User: The target is a helix-turn-helix protein from Alicyclobacillus, possibly just one domain of it, and the binder is a nanobody. How does the starting design sit?

Target sequence: MLGERLRTLRKSRNLKRDDVASAIGVTPRVITFYETGDKKPTLDTAIKLADFFDVSLDYLVGRSDDPTPPNRKCTGGH

Starting nanobody: DVQLQESGGGLVQAGGSLRLSCAASGSVDSFQQMGWWRQAPGKEREFVARIKNTGRTALADSVKGRFTISIDSAENTLALQMNRLKPEDTAVYYCFAMSETAYWGQGTQVTVSS

The two are predicted to dock like this:
Amino acid sequence: MLGERLRTLRKSRNLKRDDVASAIGVTPRVITFYETGDKKPTLDTAIKLADFFDVSLDYLVGRSDDPTPPNRKCTGGH
Amino acid sequence: DVQLQESGGGLVQAGGSLRLSCAASGSVDSFQQMGWWRQAPGKEREFVARIKNTGRTALADSVKGRFTISIDSAENTLALQMNRLKPEDTAVYYCFAMSETAYWGQGTQVTVSS
Repeated sequence: MLGERLRTLRKSRNLKRDDVASAIGVTPRVITFYETGDKKPTLDTAIKLADFFDVSLDYLVGRSDDPTPPNRKCTGGH
Repeated sequence: DVQLQESGGGLVQAGGSLRLSCAASGSVDSFQQMGWWRQAPGKEREFVARIKNTGRTALADSVKGRFTISIDSAENTLALQMNRLKPEDTAVYYCFAMSETAYWGQGTQVTVSS
């Protein structure tokens, strides 16, 4: 789930794997591994990815279909 | 439709400073984040710095302590203050803005001579 969502987020924003990798401090090969499901990111890396794409961690890891980050939810009530 | 225009690039000696600006056709406050990326000849575009609409910043390790990113809401611009420049900082610098999609500027050349 994470791999498919990561690829969708990246492509919908017209970003290369190099762009994402550079932004979070990993290699582009590691991004490829995450997208294919060959490796899972650490918790810290998953948080960096969610923060970069401005989505909730729950969305990124597949626990929710709501991509809205928590601080926006807190201001809007829920 | 978002348009980004960079300015402030140029030639500077090592140890010098430059301030890059990026003007946006929409409000700079409307983006989830803005930032700067750079591309040296023959290399892939690499992250330099970003600032989120919350005020949170992140910088690449190679520029921490030397570069500062900020938003000037009054001028509706994104800025990058570059201090203690090194020849390795020579690149085309691209303004970056992201909301539902990423927007890129045309780039401004920064050349640091030794």

Advisor: All structures and effects on binding here come from a computer model's judgment of the interface, not from measurement. Numbering runs sequentially along each chain.

The nanobody's framework lies against a target helix: Trp37 rests on target Asp19, Ala23 and Phe52, Phe47 meets target Ser22 and Ala23, and Arg45 pairs with target Asp19. Binder Glu44 sits near the like-charged target Asp18.

In CDR1, Gln32 touches target Asp54, and Gln33 hydrogen-bonds to the target's Phe52 backbone. In CDR2, Lys52 and Arg56 form salt bridges with target Asp51, and the lysine also reaches target Asp54. In CDR3, Met98 lies against target Arg13 and Phe52, while Ala102 contacts target Arg13 and Leu15.

User: Each step changes the parent, the best design so far. What does R50S+F96L+A102M do?

Advisor: It is expected to reduce affinity sharply. In the parent, Arg50 grazes target Asp51, Phe96 grazes target Leu15, and Ala102 makes a backbone hydrogen bond with target Arg13. The variant cannot be placed reliably, and no single change can be blamed.

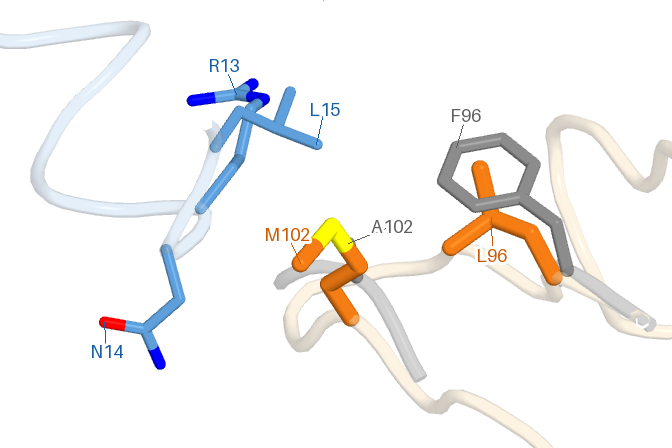
A102M and F96L overlaid on the parent's pose near target Arg13, Asn14 and Leu15, with old side chains gray, new ones orange and target residues blue. Dashes in these pictures mark polar contacts in a single prediction; the text goes by what most predictions agree on, which may be fewer bonds.

User: What about M98F, in CDR3?

Advisor: A large loss of affinity is predicted. Met98 fits against target Arg13 and Phe52, whereas phenylalanine leaves the pose uncertain. A rigid ring may not fit where a flexible chain does.

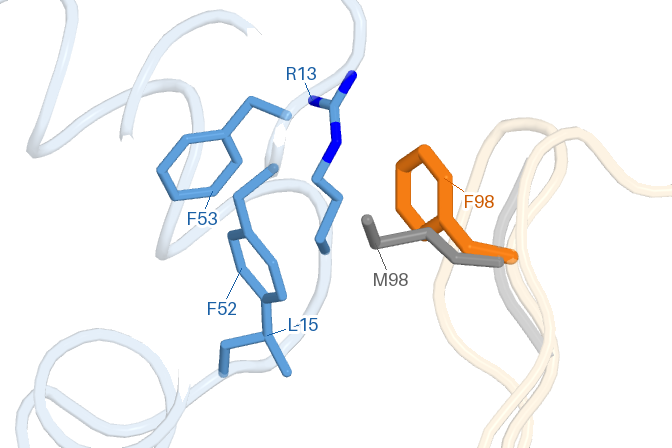
M98F overlaid on the parent's pose, with target Arg13, Leu15, Phe52 and Phe53.

User: And R50L+K52H+R56Q, all in CDR2?

Advisor: This is expected to reduce affinity. It strips positive charge from around target Asp51 and Asp54, and no dependable pose emerges. Losing so much charge together may matter, but the changes cannot be separated here.

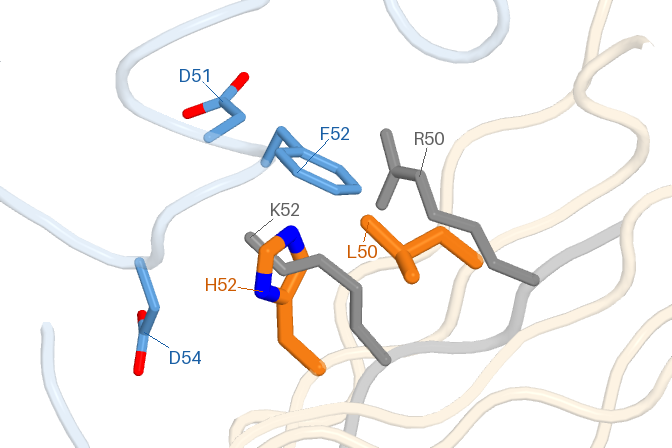
K52H and R50L beside target Asp51, Phe52 and Asp54.

User: How does A58V fare?

Advisor: It is expected to enhance affinity and becomes the parent. Neither alanine nor valine at this CDR2 position keeps a steady contact with the target, but binder Arg50 now leans on target Phe52. The larger side chain may act indirectly by positioning its neighbors.

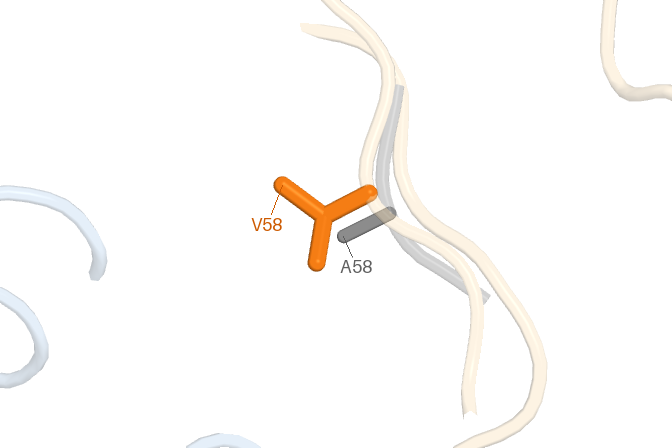
A58V, with no target residue near enough to draw.

User: What happens with R50W+K52R+T101F?

Advisor: Predicted affinity falls. Trp50 covers target Asp51 and Phe52 but lacks the salt bridge that Arg50 makes to Asp51 in this parent. Binder Arg52 still pairs with Asp51, yet approaches the like-charged target Arg72. Phe101 gives up threonine's hydrogen bonds to target Arg13 and Asn14, and binder Gln33 loses its backbone bond. New packing of Phe96 on target Leu15 apparently does not compensate.

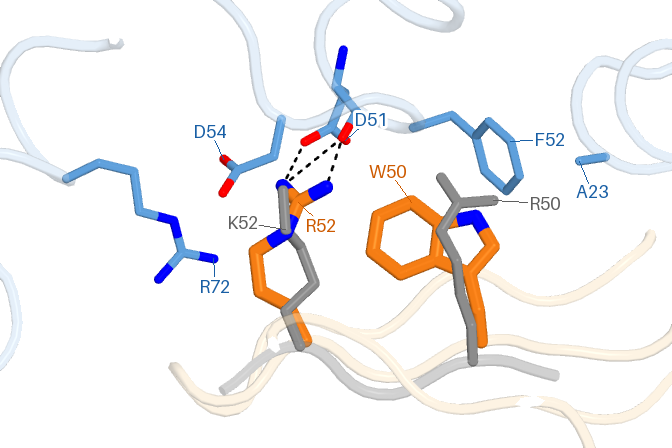
K52R and R50W among target Ala23, Asp51, Phe52, Asp54 and Arg72.

User: What does F96Y do by itself?

Advisor: The model expects much weaker binding. Phe96 only brushes target Leu15, yet adding a hydroxyl leaves no trustworthy pose. A polar group may be unwelcome here, though so light a contact explains little.

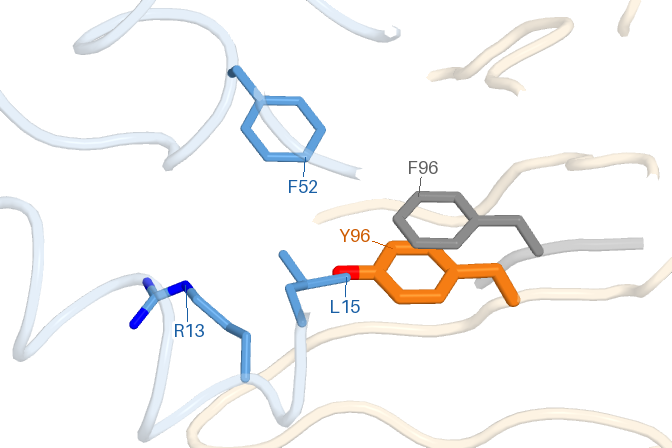
F96Y near target Arg13, Leu15 and Phe52.

User: And Q33H, in CDR1?

Advisor: On this parent, it is expected to reduce affinity greatly. Gln33 hydrogen-bonds to the backbone of target Phe52, and with histidine the complex has no well-defined arrangement. The ring may be unable to replace that bond in these surroundings.

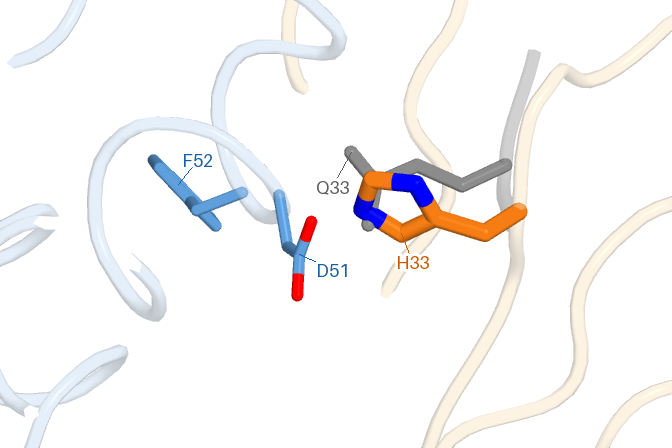
Q33H beside target Asp51 and Phe52.

User: What about K52H alone?

Advisor: Predicted affinity rises, so it joins A58V in the parent. Lys52 has salt bridges to target Asp51 and Asp54 and a bond to the Asp51 backbone, while His52 simply rests against Asp51. Binder Trp104 also leaves target Asp19. These contacts don't explain the gain, but they suggest that the lysine's charge is dispensable with Arg50 and Arg56 present.

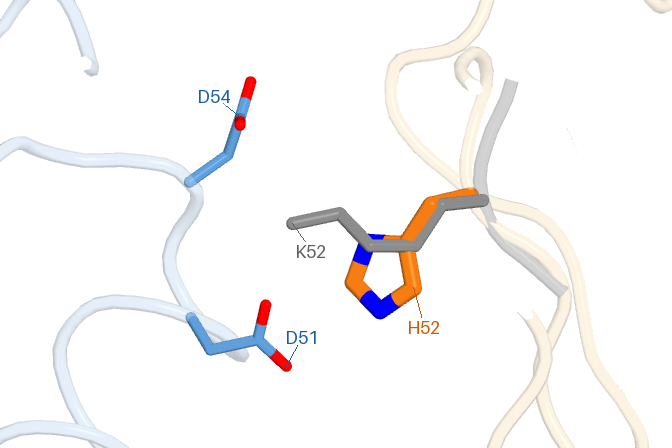
K52H with target Asp51 and Asp54.

User: How does R50V+R56L+T101F do?

Advisor: It is expected to reduce affinity substantially. Val50 still touches target Phe52 and Leu56 meets target Asp54, but both arginines' salt bridges to target Asp51 vanish, as does Arg50's bond to the target's Ala23 backbone. Phe101 loses hold of target Arg13. The nanobody shifts, bringing Trp37 onto target Leu15 and Phe47 onto target Phe52, which seems a poor trade for the polar contacts.

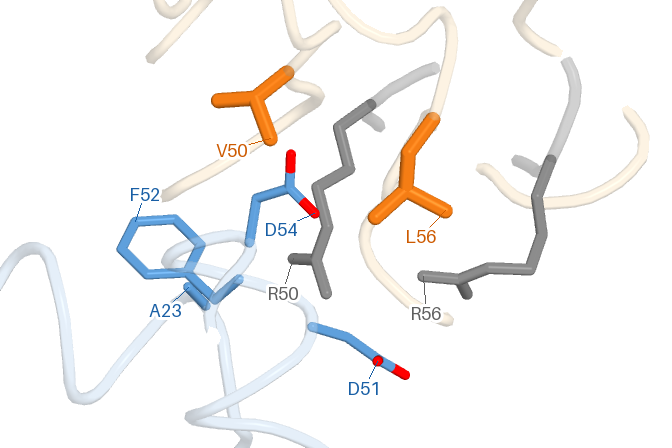
R50V and R56L with target Ala23, Asp51, Phe52 and Asp54.

User: And T101W, in CDR3?

Advisor: Weaker binding is predicted. Thr101 lies against target Arg13 and hydrogen-bonds to its backbone, whereas tryptophan rests on target Ser12 and Asn14 instead. A small polar side chain probably suits this helix end, where backbone groups are available for bonding.

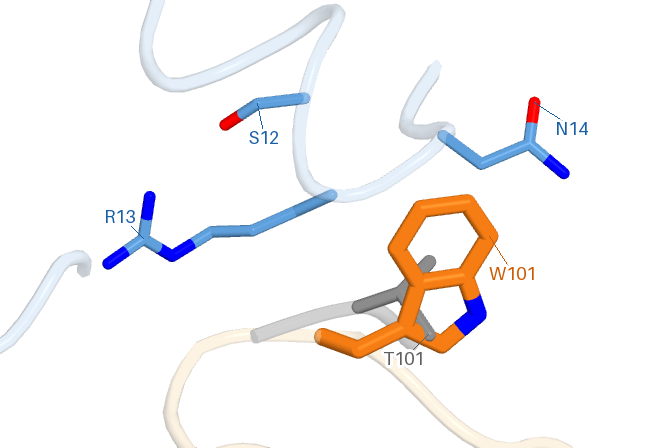
T101W beside target Ser12, Arg13 and Asn14.

User: What comes of Q32H+R50M+F96Y?

Advisor: Expected affinity drops steeply. His32 loses touch with target Asp54, and Met50 retains only arginine's packing on target Phe52. Tyr96 does bond to the target's Arg13 backbone and pack on target Leu15, but in a shifted pose where Arg56 leaves target Asp51 and Met98 leaves target Phe52. The new bond may come at the expense of the original fit.

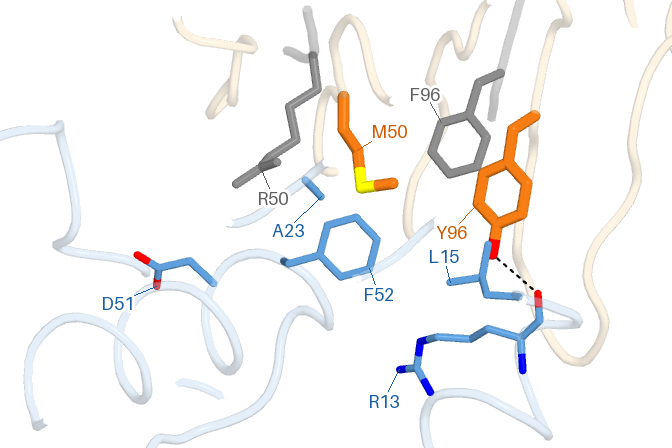
R50M and F96Y with target Arg13, Leu15, Ala23, Asp51 and Phe52.

User: What about H52N+S99E+T101L?

Advisor: This is expected to reduce affinity considerably. It replaces His52, which rests on target Asp51, along with Ser99 and Thr101 beside target Arg13. The model finds no convincing placement. Leucine cannot make threonine's side-chain hydrogen bonds, but its share of the loss is unknown.

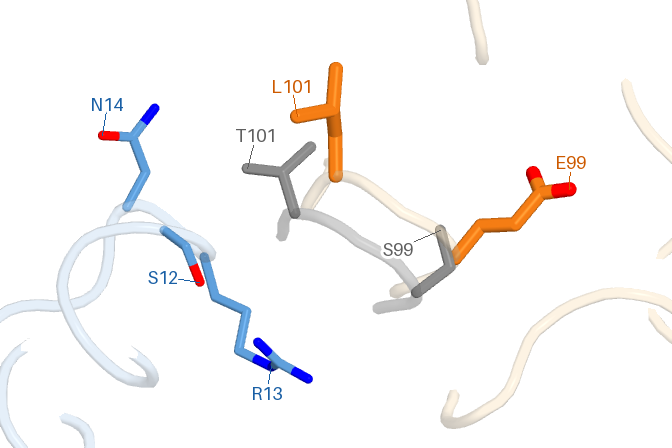
T101L and S99E overlaid on the parent's pose, near target Ser12, Arg13 and Asn14.

User: And H52Y+S99R+A102L?

Advisor: Much lower affinity is predicted, again without a reliable pose. All three side chains grow, and Arg99 would bring positive charge near target Arg13. Crowding where Ala102 meets target Arg13 and Leu15 is also plausible, though neither explanation is isolated.

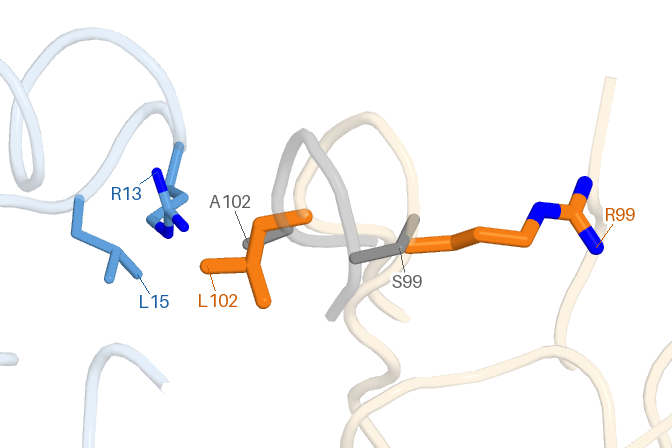
A102L and S99R overlaid on the parent's pose, with target Arg13 and Leu15.

User: What does Q33H+T54E+T57I do?

Advisor: It is expected to enhance affinity, and all three carry forward. His33 keeps the packing on target Phe52 and trades glutamine's backbone bond for a hydrogen bond to target Asp54. Binder positions 54 and 57, in CDR2, make no lasting target contact before or after. Binder Ala102 gains packing on target Arg13 and Trp104 on target Leu15, while backbone bonds to target Arg13 and Ala23 are lost.

Q33H alone fares badly on an earlier parent, so its effect seems to depend on K52H or its companions here. No one change earns the credit.

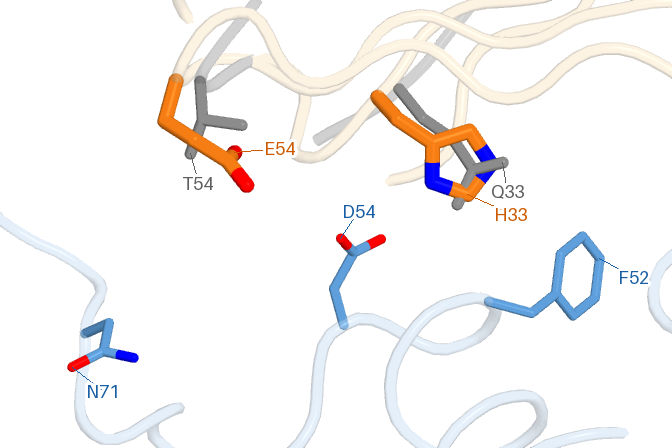
Q33H and T54E near target Phe52, Asp54 and Asn71.

User: How does S99F fare?

Advisor: A large reduction in affinity is expected. Serine and phenylalanine both just skim target Arg13. Binder His33 even gains a bond to the target's Phe52 backbone, and binder Glu54 a salt bridge to target Arg72, so the contacts don't account for the loss.

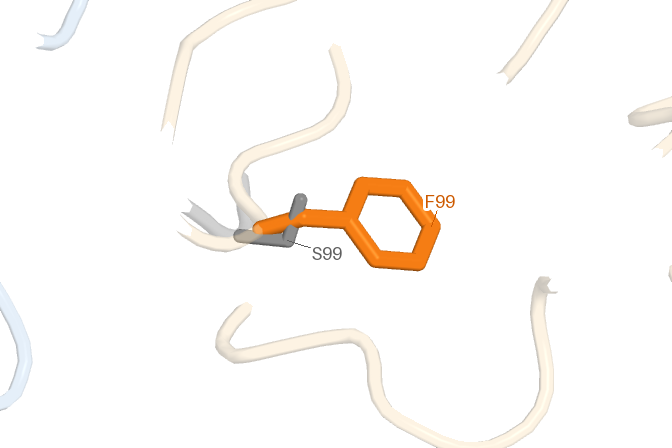
S99F, with no target residue within drawing range.

User: And R56G?

Advisor: Predicted binding weakens dramatically. Glycine removes the salt bridge to target Asp51, and the pose becomes uncertain. Together with the losses in variants carrying glutamine or leucine here, this suggests the charge pair is an anchor, although glycine may also loosen CDR2.

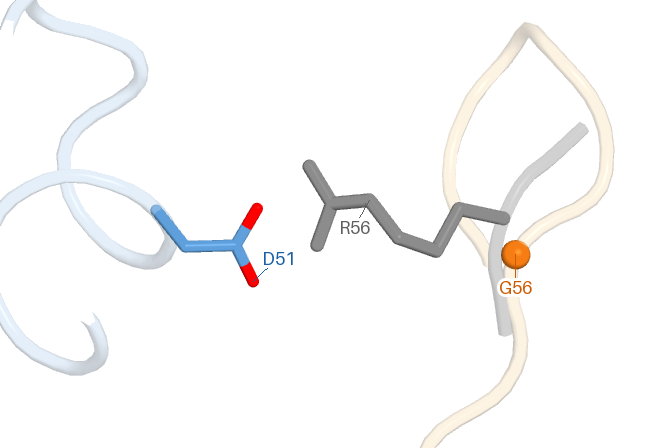
R56G opposite target Asp51.

User: What about N53W, in CDR2?

Advisor: It is expected to reduce affinity. Asn53 has no stable target contact, while tryptophan reaches target Arg72. Aromatic rings often pair well with arginine, so the added contact leaves the decline unexplained.

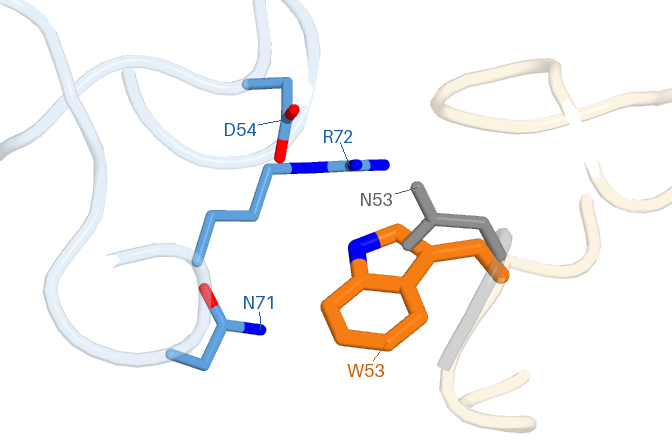
N53W near target Asp54, Asn71 and Arg72.

User: Which design comes out best?

Advisor: The one carrying Q33H+K52H+T54E+T57I+A58V. It has a confidently modelled interface and is predicted to bind far better than the start.

Final nanobody: DVQLQESGGGLVQAGGSLRLSCAASGSVDSFQHMGWWRQAPGKEREFVARIHNEGRIVLADSVKGRFTISIDSAENTLALQMNRLKPEDTAVYYCFAMSETAYWGQGTQVTVSS

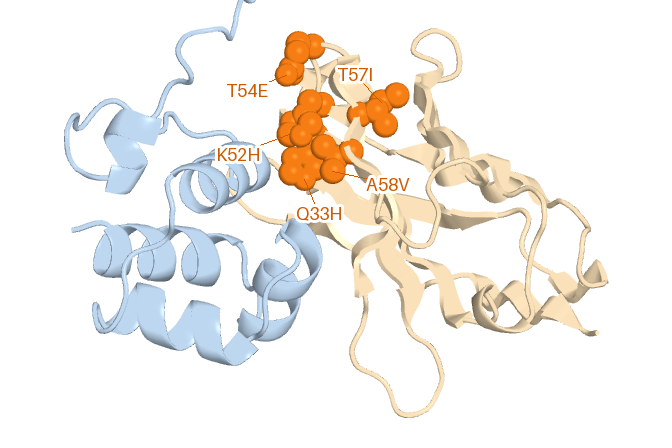
The final complex, with the target pale blue, the nanobody pale orange and side chains that differ from the start as orange spheres.

User: What does this target want from a binder?

Advisor: The predictions favor hydrophobic cover over target Phe52, supplied by binder Trp37, His33, flexible Met98 and Arg50. Next to it, they favor positive Arg56 against target Asp51, and hydrogen-bonding side chains, here Gln32, His33 and His52, around target Asp54. Every variant replacing Arg50 does worse, though always with other changes.

Around target Ser12, Arg13 and Leu15, they favor compact CDR3 residues: Ser99, polar Thr101 and Ala102, with framework Trp104 alongside. Framework Arg45 and Phe47 hold target Asp19, Ser22 and Ala23, but no step probes them. Valine at binder position 58 is favored despite lying away from the target.

They argue against removing Arg56, putting tyrosine at binder position 96, or placing large aromatic rings at binder positions 53, 98, 99 and 101, even where a ring adds a contact.